# Antibody Recognition of a 4-Fold Beta Flower Domain

The target was a 4-fold beta flower domain-containing protein from Sphingomonadales.

Target sequence: MYVYSTGGEPVGYVFETTIYDLDGTPLGRIVGCRVHRFDGTYVGEWFRDMVVRRPQARPRLIPAAEPPPPRPPVSASYNLRAVVDYGYPDCFGLLREGAYGQAAE

Starting antibody Fv, with heavy and light chains each numbered sequentially: VH: QVQLQQSGAELVRPGTSVKMSCKAAGYTFKVILFGWIKQRPGHGLEWIGDILLPIGLINYNEKFKVKATLTADTSSVTAYMQLSSLTSEDSAIYYCTRESGFSDKYWGQGTLVTVSA VL: DIVMTQSPSSLAMSVGQKVTLSCKSSQSLYDDTYNDNALAWYQQKPGQSPKMLVYFVSNRHSGVPDRFIGSGSGTDFTLTISSVQAEDLADYFCQQGAGDVVTFGAGTKLELK

Predicted complex (target, then binder):
């Protein structure tokens, strides 16, 4: 099952509740309606196969978990979907490294 | 360990506004949740709300939704809270907290706000 | 909002005695999705910020002595201090994080006799 950007493009996929980058790198996991990194940090909501910020969403802290092994890369070339603008910012990028706190000295 | 540095005490008049800050220094964060808590003698601890960086998700306790405005500056890792239309009921110590992982919760030193006619 | 009720409101004890503090929630704090209860205990000494003692019912925060023991589930939670020390003079608060609004108990004041 693909993970889509809010722009309708596939950006990752889900296998057994784990979110992977298209290159097969494990990025995080879905727990209920929340999306977490493997260190347990909350990054957003799982909504209509997207990772988004939703109003009134409640962040939650959870224990760290061991990431699963990498998987083979997947192609995204024929899996676009229709875009519906819910007004929810895209948070998928927060599953990748390079967080905003890197500006703190 | 990350230190939370809150802005200094405020002596203000009724009907005015005050804005306080809380800076998380000395650490690189991927995601951080800043919380705000009010403490008055006889009223215990009251959660005002929180703001999640970098996405900017804000949650308010309904009691404080008109009173408090939460903002943040992601680049300086600083959270702000503005209290408006101050009354004597707003005289309190205001703590910020931060959480960035499991069991990783810390409190600032508090900002004393005194509203005096 | 989830109401957190602490008892007793105050307690006077001698050094070395066992203390049990109660915290009850107006609804269950158990979350089936995460299989946990979002209940924490804090200590606040006079003139200081609160300090986390216990998170998720029974996990001691870093540097917290073994004499602090959290337990319970659902709606009923306790913090036990197995052998009270002089430095344990403080206010103790429980906090829930299960509901949409974070709430605290009114606290228990621990005093020395």
């Amino acid at each position: 099952m693909y993970v889509y950007s809010t722009g309708g493009e596939p950006v990752g996929y889900v296998f057994e509740t784990t979110i992977y980058d298209l290159d097969g790198t494990p990025l995080g996991r879905i727990v209920g309606c929340r999306v977490h990194r493997f260190d347990g940090t909350y990054v957003g909501e799982w909504f209509r196969d997207m990772v988004v910020r939703r109003p009134q969403a409640r962040p939650r802290l959870i224990p760290a978990a061991e990431p699963p092994p990498p998987r083979p890369p997947v192609s995204a070339s024929y899996n676009l979907r229709a875009v519906v603008d819910y007004g929810y910012p895209d948070c998928f990028g927060l599953l990748r490294e390079g967080a905003y706190g890197q500006a703190a000295e | 360990q990350v230190q939370l540095q809150q802005s200094g005490a405020e002596l203000v008049r009724p009907g005015t506004s005050v804005k306080m800050s809380c800076k998380a220094a000395g650490y690189t964060f991927k995601v951080i949740l800043f919380g705000w808590i009010k403490q008055r003698p006889g009223h215990g601890l009251e959660w005002i709300g929180d703001i999640l960086l970098p996405i900017g998700l804000i949650n308010y306790n309904e009691k404080f939704k008109v009173k408090a405005t939460l903002t943040a500056d992601t680049s300086s890792v600083t959270a702000y809270m503005q209290l408006s239309s101050l009354t004597s009921e707003d005289s309190a110590i205001y703590y910020c907290t931060r959480e960035s992982g499991f069991s990783d919760k810390y409190w600032g030193q508090g900002t004393l706000v005194t509203v005096s006619a | 909002d989830i109401v957190m009720t602490q008892s007793p409101s105050s307690l006077a004890m001698s050094v070395g005695q066992k203390v049990t503090l109660s915290c009850k929630s107006s609804q269950s704090l158990y979350d089936d999705t995460y299989n946990d209860n979002a209940l924490a205990w804090y200590q606040q000494k006079p003139g200081q910020s609160p300090k986390m003692l216990v998170y998720f019912v029974s996990n001691r925060h870093s540097g917290v002595p073994d004499r602090f023991i959290g337990s319970g589930s659902g709606t009923d939670f306790t913090l036990t201090i197995s052998s009270v020390q002089a430095e344990d003079l403080a206010d103790y608060f429980c906090q829930q994080g299960a509901g949409d609004v974070v709430t605290f108990g009114a606290g228990t004041k621990l005093e020395l006799k």

All structures here were modeled, and every effect on binding is a prediction, not a measurement.

## The contacts around target T41 and R60

The first step changed V to D at heavy position 31 and A to P at light position 38. Heavy V31 had rested against target T41, while light A38 only grazed target R60. Benchmarked against the starting design, the variant ranked lower for predicted binding. No reliable pose emerged. A charge in place of a small nonpolar contact, or a proline constraining the backbone, could have been responsible. The starting sequence remained the working design.

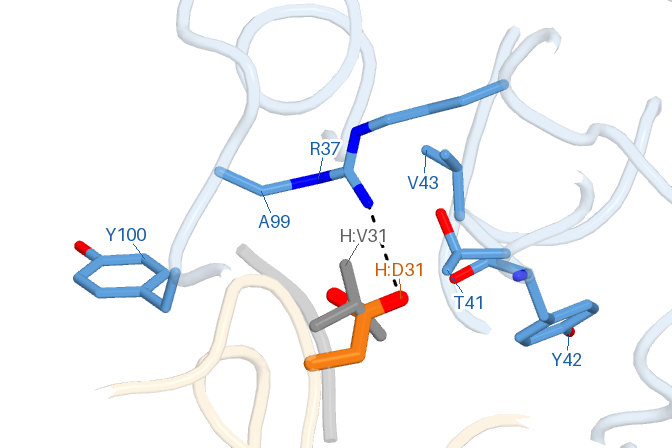
V to D at heavy position 31 near target T41, Y42 and V43, with the old side chain gray, the new one orange and target residues blue. Only one of the repeated predictions is pictured each time, with dashes for its possible hydrogen bonds; the text follows the consensus of the predictions, so the two can differ.

The next step changed V to Y at heavy position 31 and S to W at heavy position 100. The valine had packed against target T41, which the serine just brushed. Carrying both substitutions, the binder was predicted to attach less firmly. The complex could not be modeled with confidence, perhaps because two large rings crowded an area that had held small side chains. Neither was kept.

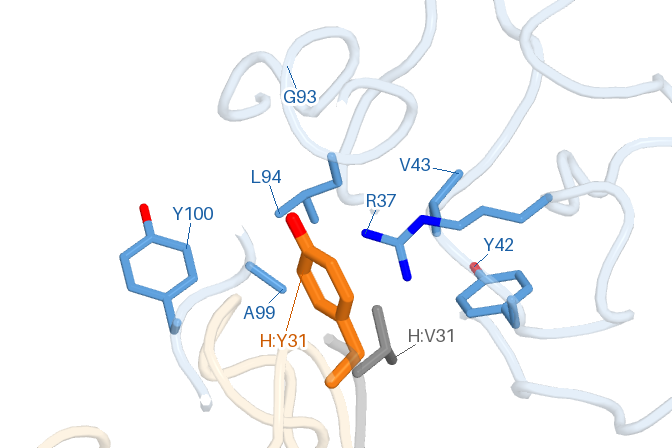
V to Y at heavy position 31, with target R37, Y42, L94 and Y100.

Another step paired G to K at heavy position 101 with Y to N at light position 34. The glycine had lightly touched target T41 and L61. The tyrosine had lain against target V31, R60 and I62 and hydrogen-bonded to target H36. Adding the pair was expected to weaken binding, and it was dropped. With no dependable pose, the cause was uncertain, but asparagine offers much less surface than tyrosine, and lysine added positive charge near an arginine-rich site.

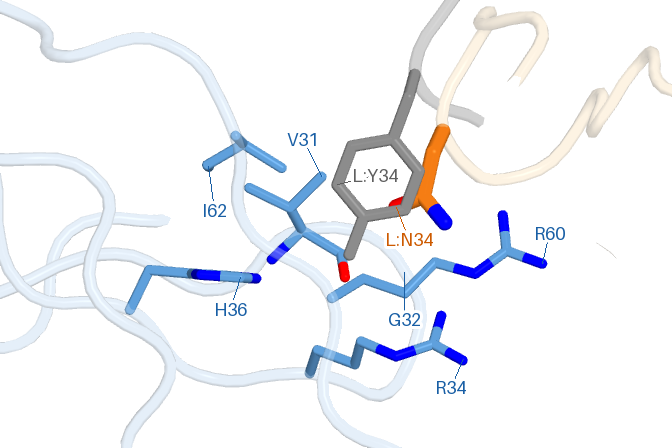
Y to N at light position 34, with target V31, H36, R60 and I62.

Next came P to A at heavy position 54 and D to E at light position 31. The proline had contacted target L94 and Y100, and the aspartate had packed and formed a salt bridge with target R60. Relative to the working design, the substitutions made the predicted interaction weaker and were discarded. The pose was again unresolved. Alanine may have loosened the heavy loop, or the longer glutamate may have misplaced the charge.

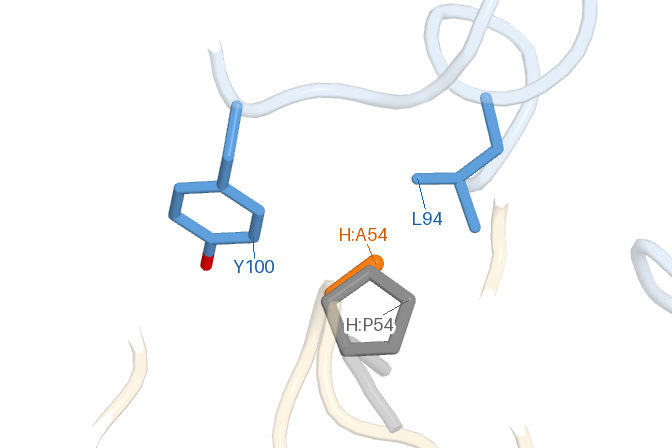
P to A at heavy position 54, with target L94 and Y100.

## Heavy CDR-H2 and the surface around target Y42

The following step changed V to I at heavy position 31 and L to Y at heavy position 52. The old residues had packed against target T41 and Y42, respectively. With these in place, the binder appeared in the model to outbind the working design, and it took over that role.

Heavy I31 kept target T41 and also reached target L94 and Y100. Heavy Y52 lay against target Y42 and P59 and hydrogen-bonded to the backbone of target Y42. Isoleucine plausibly offered a modest nonpolar extension that aspartate and tyrosine had not, while the ring at heavy 52 combined packing with a polar anchor. Their separate contributions were unknown.

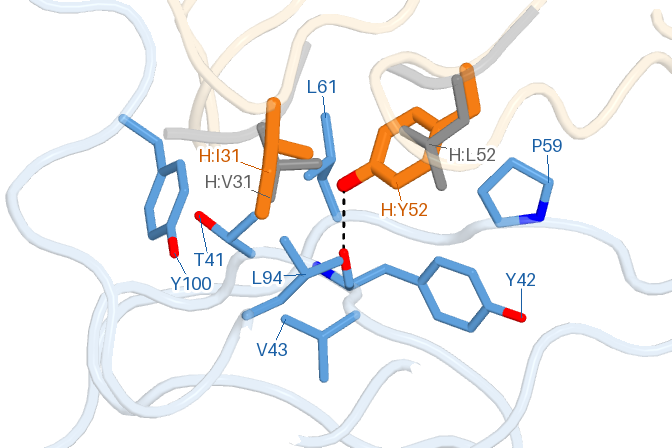
V to I at heavy position 31 and L to Y at heavy position 52, with target T41, Y42, P59, L94 and Y100.

Two glycines were replaced next: G to L at heavy position 56 and G to E at heavy position 101. They had made only glancing contact with target R53 and L61, respectively. Benchmarked against the working design, this variant ranked higher for predicted binding, and both substitutions were carried forward.

The pose shifted. Heavy E101 packed against target I62, while heavy L56 found no lasting partner. Heavy L57 picked up target Y42 and R53, and heavy I55 gained target V43 but lost its backbone hydrogen bond to target R53. Replacing glycines may have stiffened the loops, and glutamate may have suited the positive surface better than the earlier lysine, although it formed no salt bridge.

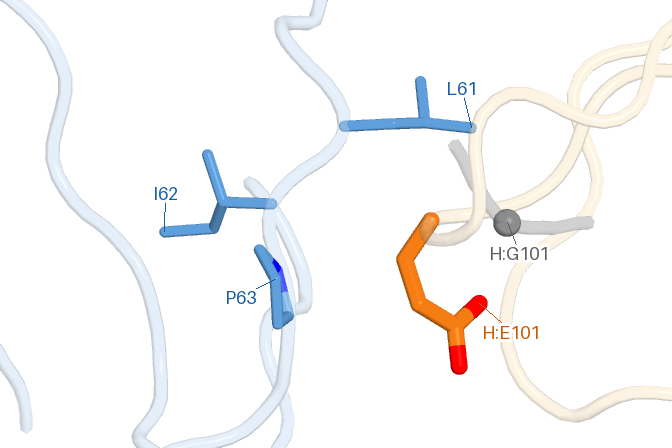
G to E at heavy position 101, with target L61, I62 and P63.

The next step combined L to Q at heavy position 57 with D to L at light position 100. The leucine had packed against target Y42, R53 and P59, and the aspartate had skimmed target Q56 and R58. Carrying this pair, the binder was expected to attach less firmly, so the working design stood.

In a shifted pose, heavy Q57 touched target R53 and P89 but neither Y42 nor P59, and heavy N59 lost its hydrogen bond to the backbone of target A57. Light L100 packed against target P55 and Q56. That added contact apparently did not make up for losing a nonpolar side chain at heavy 57 and a negative charge near the target's arginines.

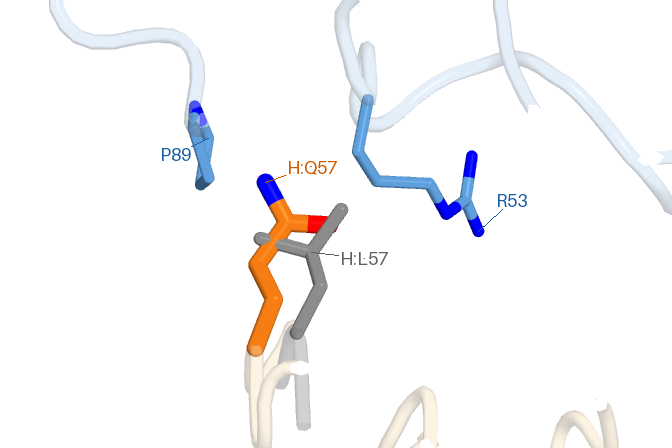
L to Q at heavy position 57, with target R53 and P89.

Then came L to N at heavy position 53 and Y to H at light position 34. The leucine had no persistent target contact, whereas the tyrosine had packed against target V31, R60 and I62. Adding these substitutions was predicted to make binding much weaker, and they were set aside.

The binder moved, and light H34 packed and hydrogen-bonded with target R34 instead. Heavy N53 still had no steady partner, and heavy Y52 lost target P59. Both smaller, more polar replacements for light Y34 had now fared poorly, suggesting that its broad ring mattered, though neither was tested alone.

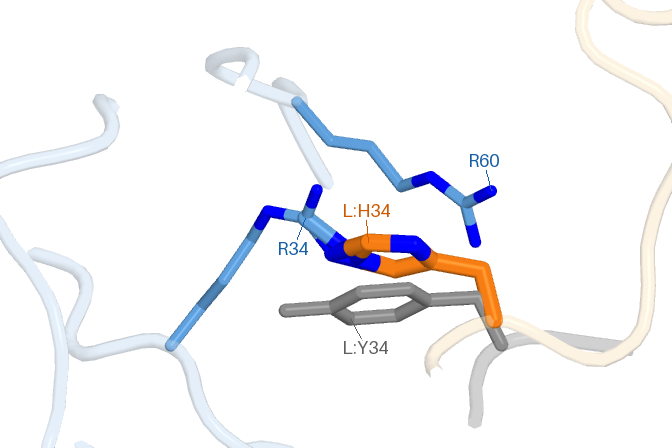
Y to H at light position 34, with target R34 and R60.

A further step changed Y to L at heavy position 52 and P to A at heavy position 54. The tyrosine had packed against target Y42 and P59 and bonded to the Y42 backbone. The proline by now only brushed target T41 and Y100. Relative to the working design, the modeled interaction was weaker, and neither substitution was retained.

Heavy L52 preserved both packing contacts but could not supply the hydrogen bond, and heavy A54 rested on target Y100. The missing bond was a plausible cause, although removal of the proline had also featured in an earlier setback.

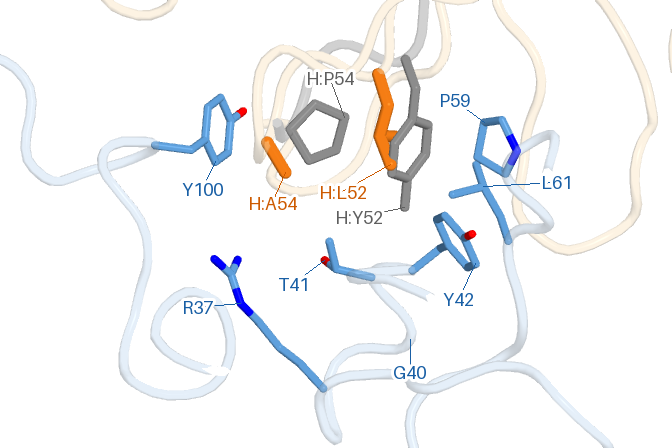
Y to L at heavy position 52 and P to A at heavy position 54, with target T41, Y42, P59 and Y100.

## The heavy loops and the target's R53 to L61 stretch

The next substitutions were Y to S at heavy position 27 and E to F at heavy position 99. The tyrosine had no steady target contact, and the glutamate only just reached target L61. With these in place, the binder was predicted to fall far short of the working design, which was kept. No credible pose was found, and the sparse original contacts did not explain the loss. The tyrosine may have supported its own loop, or the glutamate's charge may have mattered.

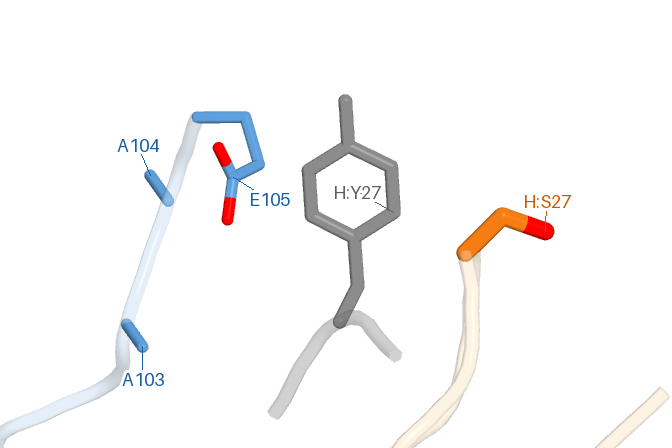
Y to S at heavy position 27, with target A103, A104 and E105.

Another step introduced L to D at heavy position 57 and S to I at heavy position 100. The leucine had contacted target Y42, R53 and P59, and the serine had grazed target L61. Benchmarked against the working design, the variant ranked lower for computed binding and was not adopted.

The pose shifted, with heavy D57 forming a salt bridge to target R53 and touching target P89. Heavy I100 only skimmed target P59 and R60. Like glutamine before it, aspartate gave up target Y42 and P59, suggesting that nonpolar packing there was worth more than a new charge pair.

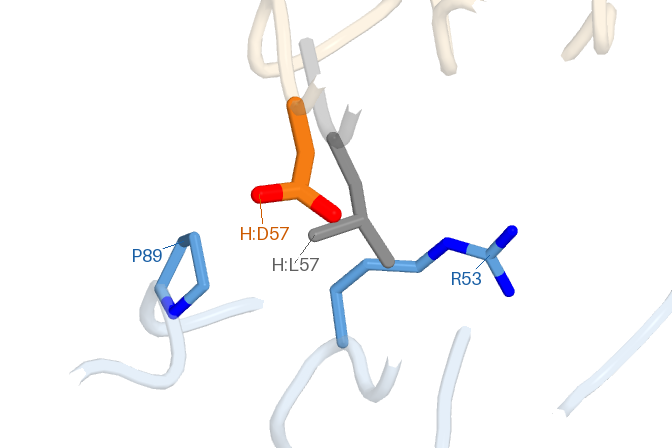
L to D at heavy position 57, with target R53 and P89.

The following step changed Y to W at heavy position 52 and D to K at light position 31. The tyrosine had held target Y42 and P59, including the backbone hydrogen bond, and the aspartate had formed a salt bridge with target R60. Carrying these substitutions, the binder was predicted to attach far less firmly, and both were rejected. No trustworthy pose was obtained. Lysine likely turned attraction to target R60 into repulsion, and tryptophan, bulkier and without a hydroxyl, may also have fitted poorly.

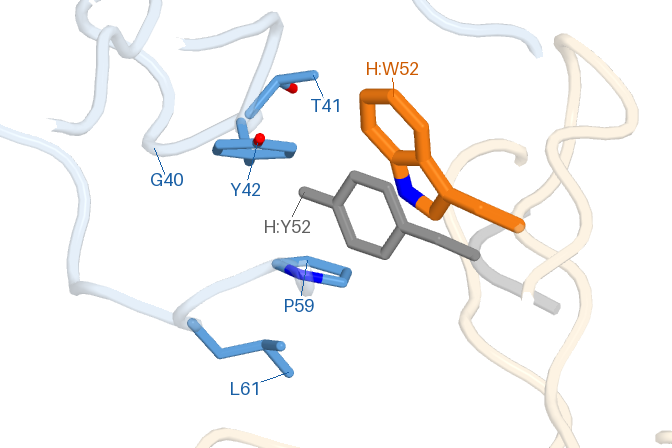
Y to W at heavy position 52, with target T41, Y42, P59 and L61.

## The loops around target R58 and R60

Next came I to T at heavy position 58 and L to V at light position 29. Neither original residue had a steady contact with the target. Adding the pair was predicted to make binding much tighter, and the variant became the working design.

Neither new residue held a steady contact either. Elsewhere, heavy E99 gained a salt bridge to target R58 and packed against target L61, while heavy K105 came near the like charge of target R58. Heavy I55 lost target Y42 and V43, and light T33 lost target V31. The smaller side chains may have let the loops settle differently, but direct contacts could not explain the gain or apportion it.

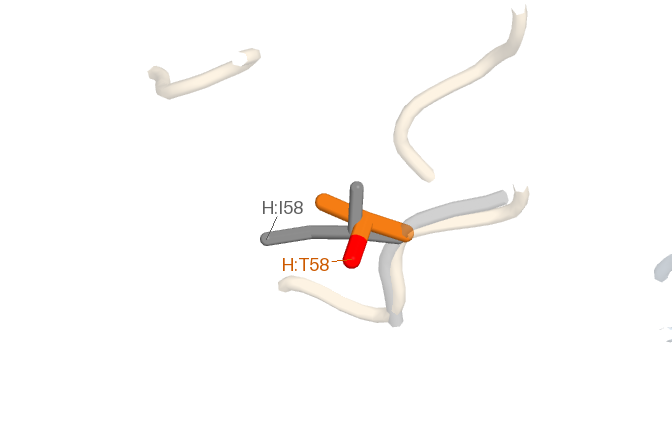
I to T at heavy position 58, with no target residue close enough to be drawn.

The next step changed K to Y at heavy position 105 and T to K at light position 33. The lysine had sat close to target R58, and the threonine had hydrogen-bonded to target R34 and packed against target R60. Relative to the working design, the predicted interaction was much weaker, so neither was kept. The pose could not be established. Any relief of repulsion at heavy 105 may have been outweighed by placing a lysine beside two target arginines.

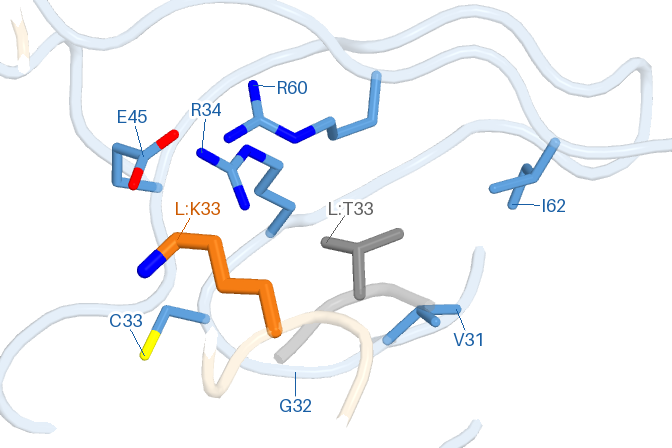
T to K at light position 33, with target V31, R34, R60 and I62.

Another step joined Y to L at heavy position 52 with G to D at light position 97. The tyrosine had retained its packing on target Y42 and P59 and its bond to the Y42 backbone. The glycine had made backbone hydrogen bonds with target R58 and R60. With these in place, the binder appeared in the model to underperform the working design by a wide margin, and both were dropped.

Heavy L52 again kept the packing and lost the hydrogen bond. Light D97 gained a salt bridge to target R58 and kept the bond to target R60, but its backbone bond to R58 disappeared, as did that between light A98 and target R60. The added charge apparently could not compensate for these lost bonds.

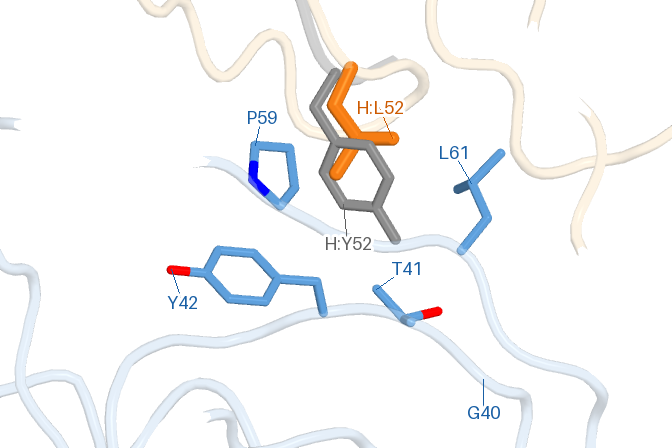
Y to L at heavy position 52, with target T41, Y42, P59 and L61.

## The interface as a whole

The best design ranked far above the start for predicted binding, with a confidently modeled interface. It carried heavy I31, Y52, L56, T58 and E101, together with light V29.

Its sequence was: VH: QVQLQQSGAELVRPGTSVKMSCKAAGYTFKIILFGWIKQRPGHGLEWIGDIYLPILLTNYNEKFKVKATLTADTSSVTAYMQLSSLTSEDSAIYYCTRESEFSDKYWGQGTLVTVSA VL: DIVMTQSPSSLAMSVGQKVTLSCKSSQSVYDDTYNDNALAWYQQKPGQSPKMLVYFVSNRHSGVPDRFIGSGSGTDFTLTISSVQAEDLADYFCQQGAGDVVTFGAGTKLELK

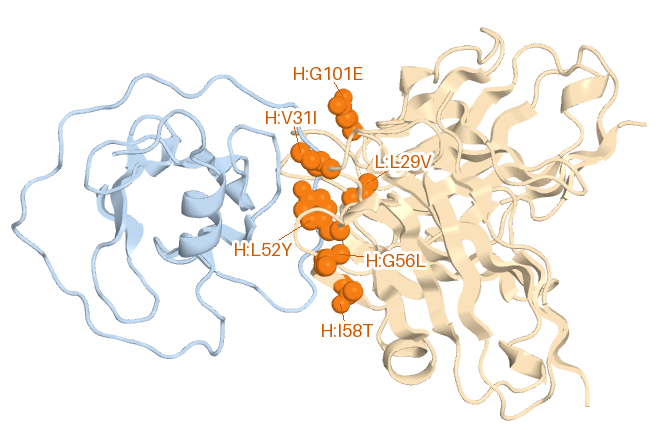
The whole final complex, with the target pale blue, the binder pale orange and side chains that differ from the start as orange spheres.

The predictions favored nonpolar packing around target T41, Y42 and P59: isoleucine at heavy 31, leucine at heavy 57 and, at heavy 52, a tyrosine that also reached the target backbone. They favored acidic partners for the target's arginines, with heavy D50 and E99 at R58, light D31 at R34 and R60, light D32 at R34 and light D100 at R54. Heavy W47 packed against target R58 and light Y34 against target R60, while light G97 and A98 supplied backbone hydrogen bonds. Slightly smaller residues at heavy 58 and light 29 were favored together, probably through loop shape.

Because substitutions came in pairs, each preference was an inference. The models argued against new lysines near the arginines, large rings at heavy 31 and 100, polar residues at heavy 57, a smaller side chain at light 34, and salt bridges gained at the expense of existing packing or backbone hydrogen bonds.